# Side-chain swaps in a minibinder against a HIT-type domain

A tyrosine, set in a loop between two cysteines, marks one edge of the binding site on this HIT-type domain-containing protein from Thermoproteaceae. The site continues across a short helix and several strands.

Target sequence: MVKCYVCGFEEAEYKCPRCGRWVCRHDWAGRHCAACEATLCRICGERFSISTCAKCGRPVCEKCSVRRGLIRICKFCLESSVY

Starting minibinder, 94 residues: PSPEELLRLYGIEVRREGDYYVLTLRLGRSSPESASHPLSSRKRLRLMAAMIEMARDGAINMISMDPEEGLRIETYIPAEKAREAMRILADIIQ

This is the structural model for those sequences.
Amino acid sequence: MVKCYVCGFEEAEYKCPRCGRWVCRHDWAGRHCAACEATLCRICGERFSISTCAKCGRPVCEKCSVRRGLIRICKFCLESSVY
Amino acid sequence: PSPEELLRLYGIEVRREGDYYVLTLRLGRSSPESASHPLSSRKRLRLMAAMIEMARDGAINMISMDPEEGLRIETYIPAEKAREAMRILADIIQ
């Protein structure tokens, strides 16, 4: 019997396809465990984030952002600089 | 203890790099129910969420998944904002 990775107390029922860890029903977010879901790219909803947007703070993946030195700017914020 | 001391006591790395303080949080590879963890995985998730939100105040987040170390977030906080940022995180620990 495997305990939930997130809470540590309930029986695990779901295996996260991202991290491979088992979590209980309460820590399952529908597609991933709660930990991995929190880092899902807010732009595409498919890839996982590598940073947050320096303008809006959204977690963003590599493909939905551009790097400017140490920071990243998301696609939405780049497009909003155009009227 | 100071917020910085509390963070370090509970396994959050704190270092200074130039004009930034850098905080590192790992969720780990292992089961969260182990008594060897100073914080529950649920609290570590709340800390990660707060660190992600700090990007709205000038913090820079680096997020990665390591097969052996698990999910990792590294937050660069401007030094002038570090005291308040660490206080916010310390409140979550308590």

All structures and outcomes are computed rather than measured, with each swap's effect inferred from a model's assessment of the interface. Every swap is in the binder, and each mutant is built on and compared with the current lead, initially the starting design.

## Mutant 1

Swapping E to M at position 33 and R to F at position 56 is predicted to be strongly damaging. Loop position 33 has no lasting target contact with either residue. In helix 2, the arginine only grazes target C56 and G57, whereas phenylalanine rests against G57, and binder M48 loses target T39. These small changes hardly explain so large an effect, and neither swap can be singled out.

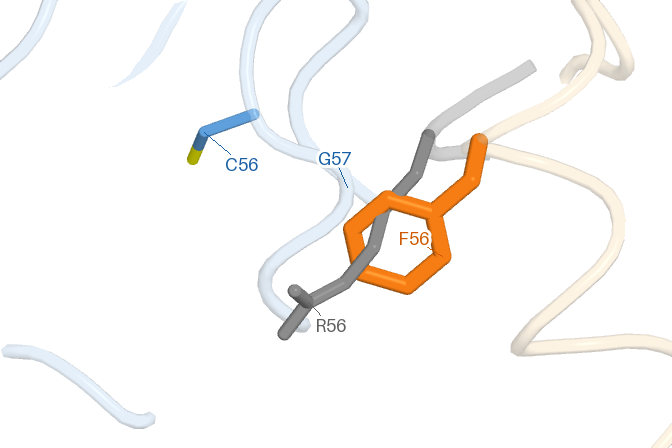
R to F at position 56 beside target C56 and G57, with the old side chain gray, the new one orange and target residues blue. These views use one predicted model apiece and draw its polar contacts as dashes; the description keeps to bonds found in a majority of the models.

## Mutant 2

I to E at position 52, together with I to L at position 60, is heavily disfavored by the calculation. In the current lead, I52 in helix 2 meets target P59, and I60 in strand 3 lies against target L70 and I71. The mutant cannot be placed reliably. A charge at the first nonpolar contact or altered branching at the second could be responsible.

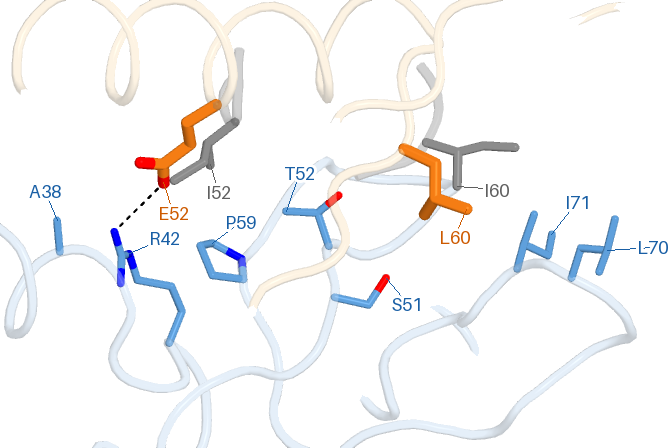
I to E at position 52 and I to L at position 60, with target residues including P59, L70 and I71.

## Mutant 3

For L to S at position 45, the predicted effect is sharply negative. This helix 2 leucine covers target V6, A34 and A35, while serine merely brushes target Y5. Binder G28 also loses its backbone hydrogen bond to Y5. A small polar side chain probably leaves the hydrophobic patch uncovered.

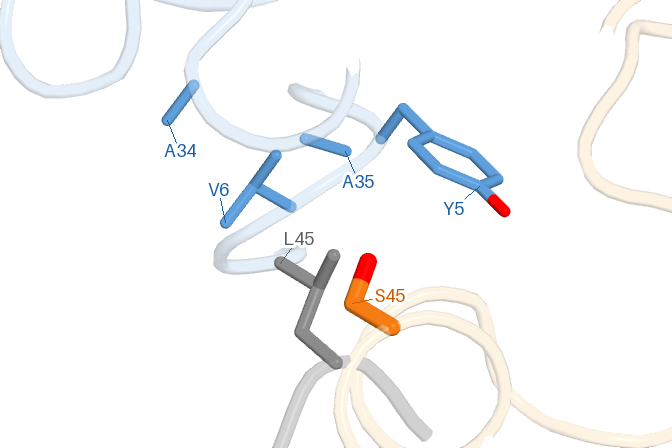
L to S at position 45, near target Y5, V6, A34 and A35.

## Mutant 4

P to V at position 32 is predicted to be tolerated, with no clear gain, so the current lead stands. The loop proline leans on target Y5, whereas valine finds no regular partner. Binder G28 loses its bond to Y5, and binder R29 approaches the like-charged target R21. The proline's contact therefore seems dispensable.

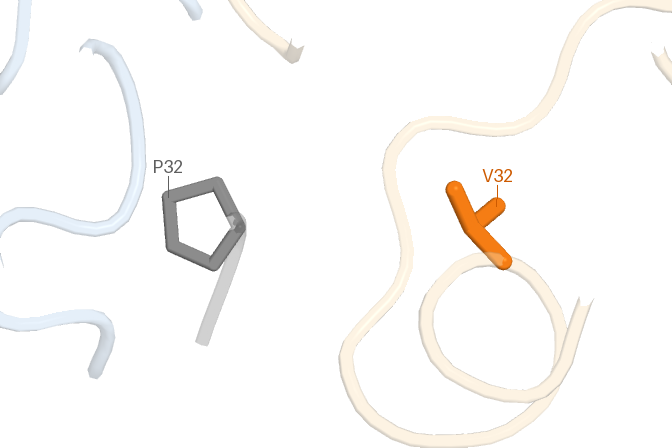
P to V at position 32, with the old binder overlaid on the new pose and no target residue near enough to draw.

## Mutant 5

I to N at position 52 is predicted to improve binding, and this mutant becomes the current lead. Isoleucine contacts target P59; asparagine instead sits against target T52 and hydrogen-bonds to it. An amide plausibly suits that partly polar neighbor better than a hydrocarbon does. Elsewhere, binder R29 replaces G28 in bonding to target Y5, and binder M48 and R56 gain packing while S41 and L45 lose some.

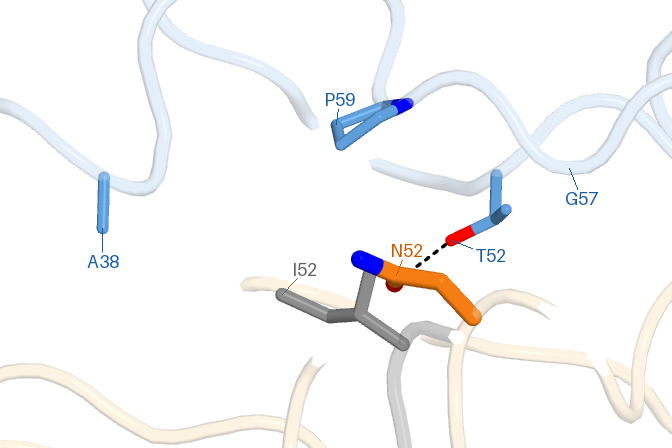
I to N at position 52, among target A38, T52, G57 and P59.

## Mutant 6

N to P at position 52 is predicted to impair binding. The hydrogen bond to target T52 gives way to contact with target G57, the binder shifts, and its R29 and R44 lose bonds to the target's Y5 and V6 backbone. Proline cannot donate a hydrogen bond and may also distort helix 2.

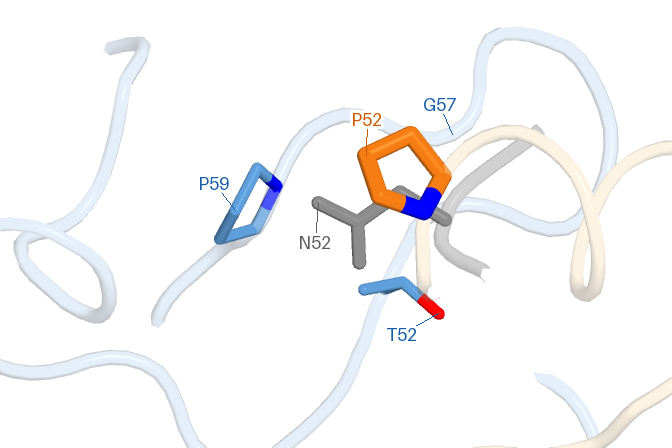
N to P at position 52, with target T52, G57 and P59.

## Mutant 7

Changing N to E at position 61 has a strongly negative predicted effect. This strand 3 asparagine makes a backbone hydrogen bond to target S51, and both bonds to and rests on target T52. Glutamate only skims target I71, while binder I63 takes up S51 and T52 and leaves target T39. The longer, charged side chain appears to upset the strand's alignment.

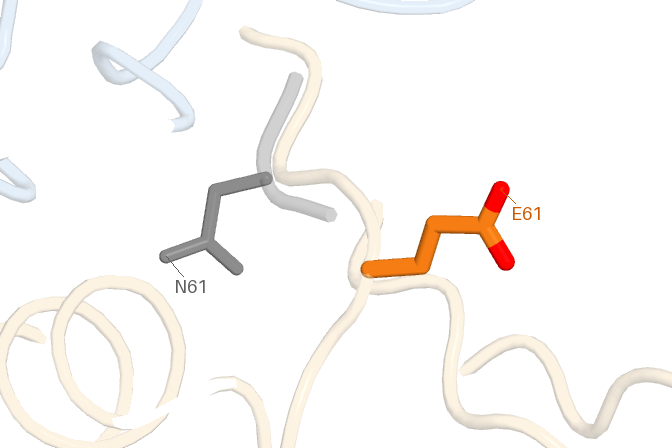
N to E at position 61, with the old binder overlaid on the new pose and no target residue within drawing range.

## Mutant 8

I to V at position 63 is predicted to be severely damaging. The strand 3 isoleucine nestles among target T39, S49, I50 and S51, pairing its backbone with that of I50. With valine, no dependable arrangement emerges. Valine suits strands well but is one carbon smaller, suggesting that this spot needs to be filled closely.

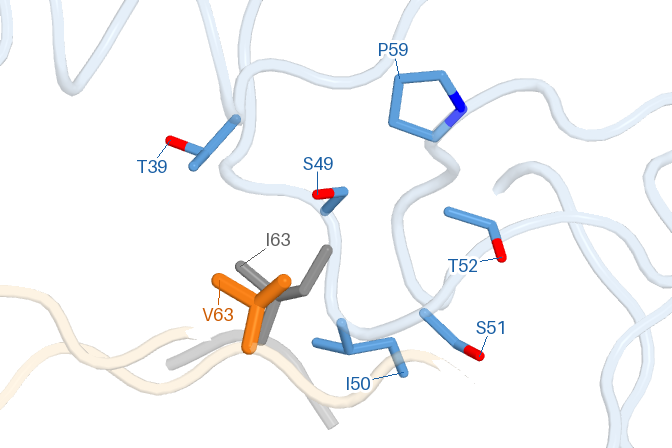
I to V at position 63, with target residues including T39, S49, I50 and S51.

## Mutant 9

L to A at position 45 is strongly disfavored by the calculation. In the current lead, leucine makes only glancing contact with target A38, yet alanine leaves the binder's placement uncertain. That contact alone does not explain the result, although the earlier serine also points to a need for bulk here.

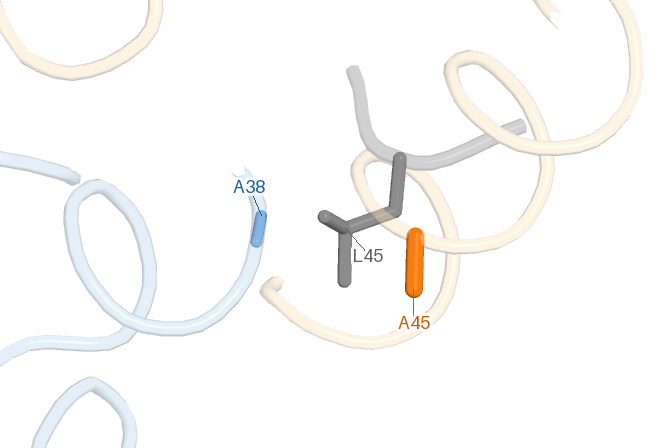
L to A at position 45, next to target A38.

## Mutant 10

Combining L to K at position 9 with M to F at position 48 is predicted to be advantageous, and both swaps enter the current lead. Position 9, in helix 1, makes no sustained target contact before or after. In helix 2, phenylalanine keeps methionine's contacts with target A38 and T39 and adds P59, which binder N52 now also reaches. The broad ring plausibly bridges the target's helix and strand, though its contribution is not isolated from the lysine's.

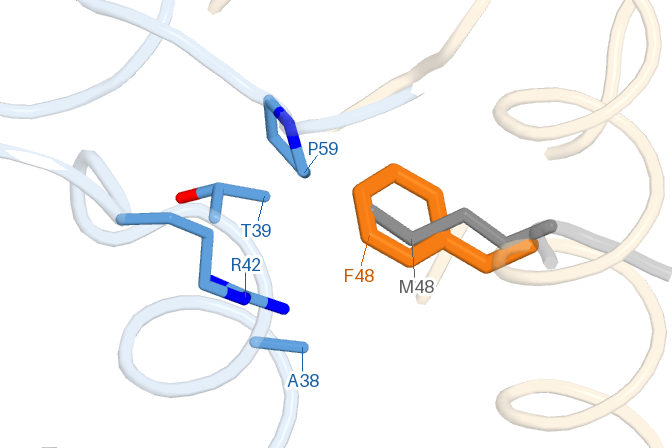
M to F at position 48, facing target A38, T39, R42 and P59.

## Mutant 11

F to R at position 48 is predicted to impair binding greatly. Arginine still contacts target A38 and bonds to its backbone, but gives up T39 and P59. Binder N52 also loses its hydrogen bond to target T52 and its contact with P59. The new polar bond apparently cannot replace the ring's nonpolar coverage.

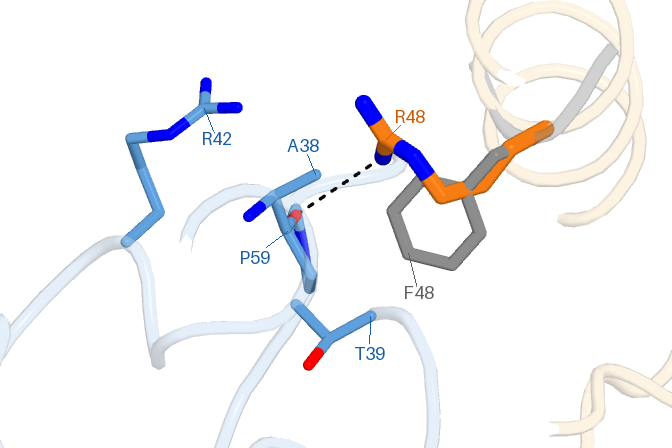
F to R at position 48, with target A38, T39, R42 and P59.

## Mutant 12

With N to I at position 52, restoring the starting residue, the predicted effect is strongly negative. Asparagine's hydrogen bond to target T52 disappears, leaving only faint contacts with T52, G57 and P59. Binder F48 also loses target P59. This supports the inference that asparagine helps seat helix 2.

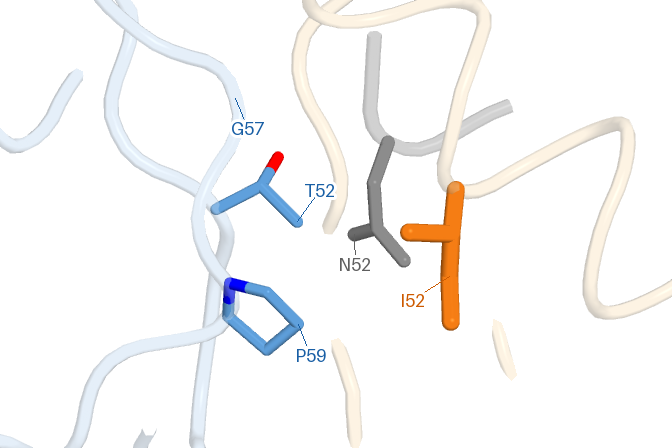
N to I at position 52, near target T52, G57 and P59.

## Mutant 13

R to M at position 56, paired with E to A at position 69, is predicted to be highly damaging. Binder R56 bonds to the backbone of target K55 and lies along C56 and G57, while binder E69, in a loop, scarcely reaches target Y5 and R21. The mutant has no trustworthy docking geometry. Methionine cannot reproduce arginine's bond, a possible cause, but the second swap may contribute.

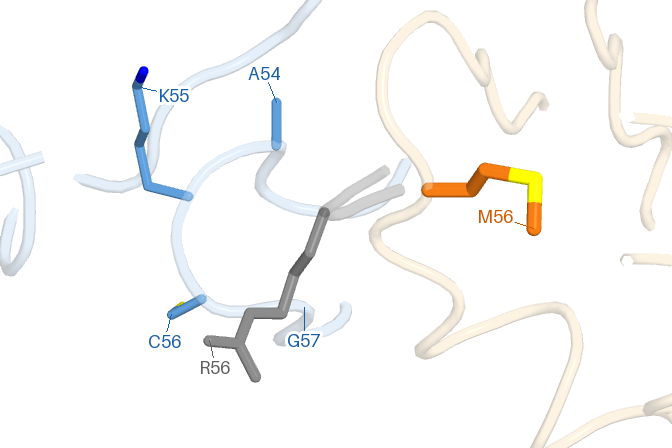
R to M at position 56, with the mutant overlaid on the earlier pose beside target A54, K55, C56 and G57.

## Mutant 14

L to F at position 45 is favored by the calculation and joins the current lead. Where leucine only grazes target A34 and A38, phenylalanine presses against V6, A34, A35 and A38. These small nonpolar side chains likely leave room for a large ring, consistent with the poor showing of serine and alanine here.

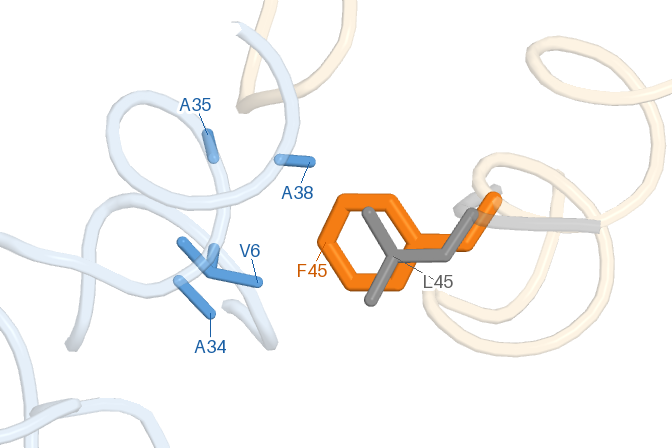
L to F at position 45, against target V6, A34, A35 and A38.

## Mutant 15

Swapping R to V at position 29 and A to M at position 55 is predicted to impair binding severely. Binder R29, in a loop, hydrogen-bonds to the backbone of target K3, C4 and Y5, and A55 in helix 2 sits against target T52. The mutant's position on the target is unresolved. Valine cannot form side-chain hydrogen bonds and methionine may crowd T52, but the two effects cannot be separated.

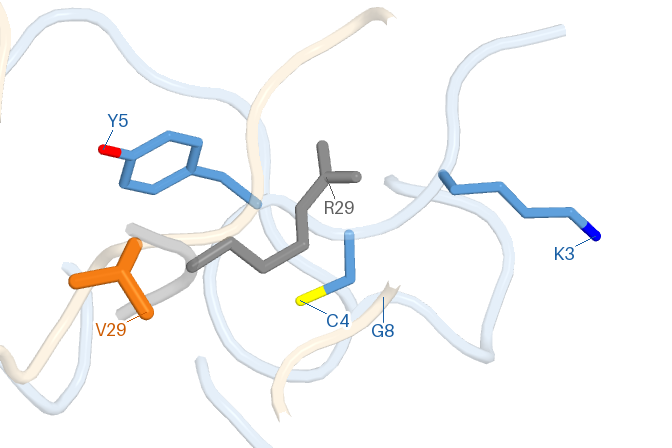
R to V at position 29, beside target K3, C4, Y5 and G8.

## Mutant 16

F to I at position 48 has a large negative predicted effect. The ring spans target A38, T39 and P59, whereas isoleucine hardly reaches A38. Binder F45 also loses target V6, among other lost contacts. Hydrophobicity alone seems insufficient without reach.

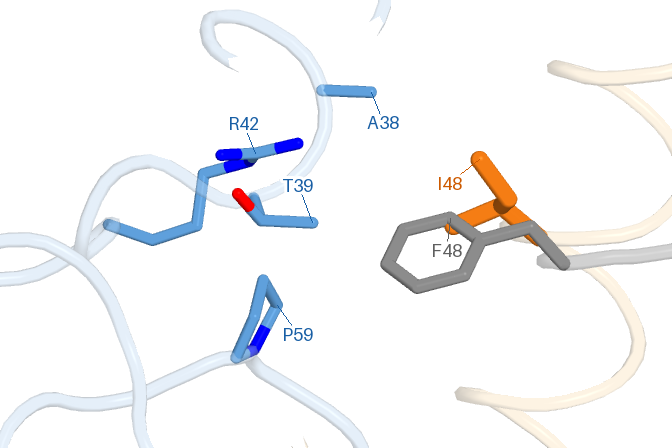
F to I at position 48, near target A38, T39, R42 and P59.

## Mutant 17

R to I at position 44, alongside N to H at position 52, is heavily disfavored by the calculation. In helix 2, isoleucine loses arginine's hydrogen bond to the backbone of target V6. Histidine stays against target T52 and P59 but lacks asparagine's bond to T52. Either missing bond could matter, as could those that binder R29 loses to target K3 and C4.

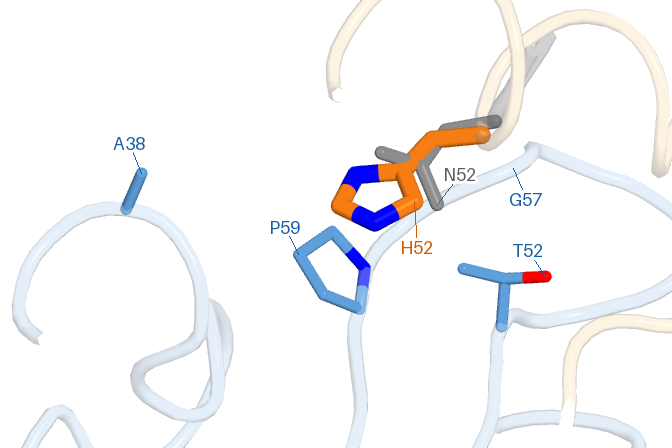
N to H at position 52, among target A38, T52, G57 and P59.

## Mutant 18

P to W at position 67 is predicted to be very damaging. The loop proline makes a backbone hydrogen bond to target R21, and the tryptophan mutant yields no reliable complex. Proline may hold the loop in shape, or the bulky indole may not fit.

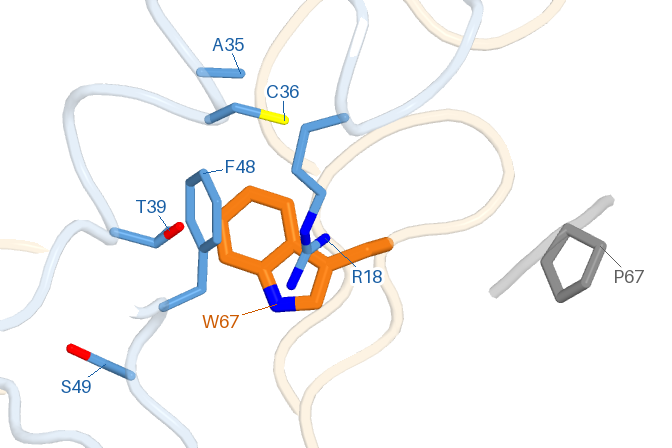
P to W at position 67, with the mutant overlaid on the earlier pose near target R18, A35, C36, T39, F48 and S49.

## Mutant 19

L to I at position 27 is predicted to be neutral and is not kept. This loop residue trades marginal contacts with target A35 and T39 for an equally light one with V6. Gains and losses elsewhere may balance: binder S41 bonds to target D27, for example, while binder F48 leaves target P59.

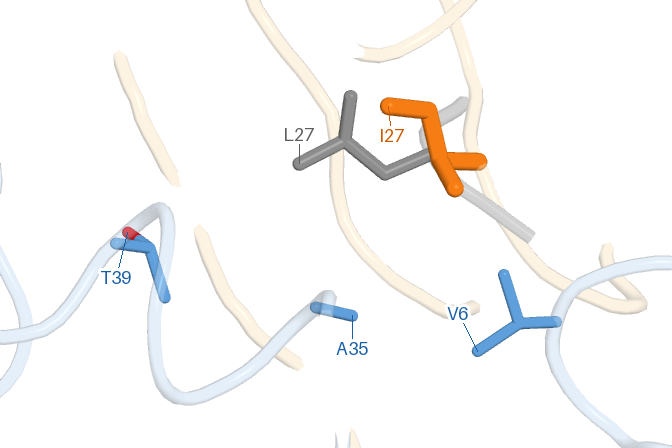
L to I at position 27, with target V6, A35 and T39.

## The final design

The overall best is mutant 14, which carries L to K at position 9, L to F at position 45, M to F at position 48 and I to N at position 52. The calculation strongly favors it over the start and models its interface with confidence.

Final sequence: PSPEELLRKYGIEVRREGDYYVLTLRLGRSSPESASHPLSSRKRFRLFAAMNEMARDGAINMISMDPEEGLRIETYIPAEKAREAMRILADIIQ

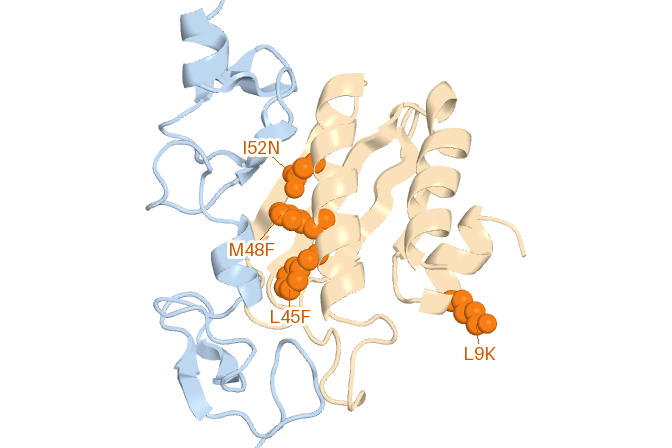
The whole final complex, with the target pale blue, the binder pale orange and side chains that differ from the start as orange spheres.

## What this target wants from a binder

The predictions favor a helix bearing phenylalanines at binder positions 45 and 48, the first covering target V6, A34, A35 and A38, the second spanning A38, T39 and P59. Beside them, they favor asparagine at position 52, hydrogen-bonded to target T52. On binder strand 3, the short amide of N61 and the full bulk of I63 are preferred against target S49 to T52. Binder P67 is also worth keeping, as probably are the backbone-bonding arginines at positions 29, 44 and 56, although these arginines are changed only in double mutants.

The calculation disfavors small residues at binder position 45, arginine or isoleucine at 48, loss of the hydrogen bond at 52, glutamate at 61, valine at 63 and tryptophan at 67. Loop positions 27 and 32 tolerate the modest swaps tried, without predicted benefit.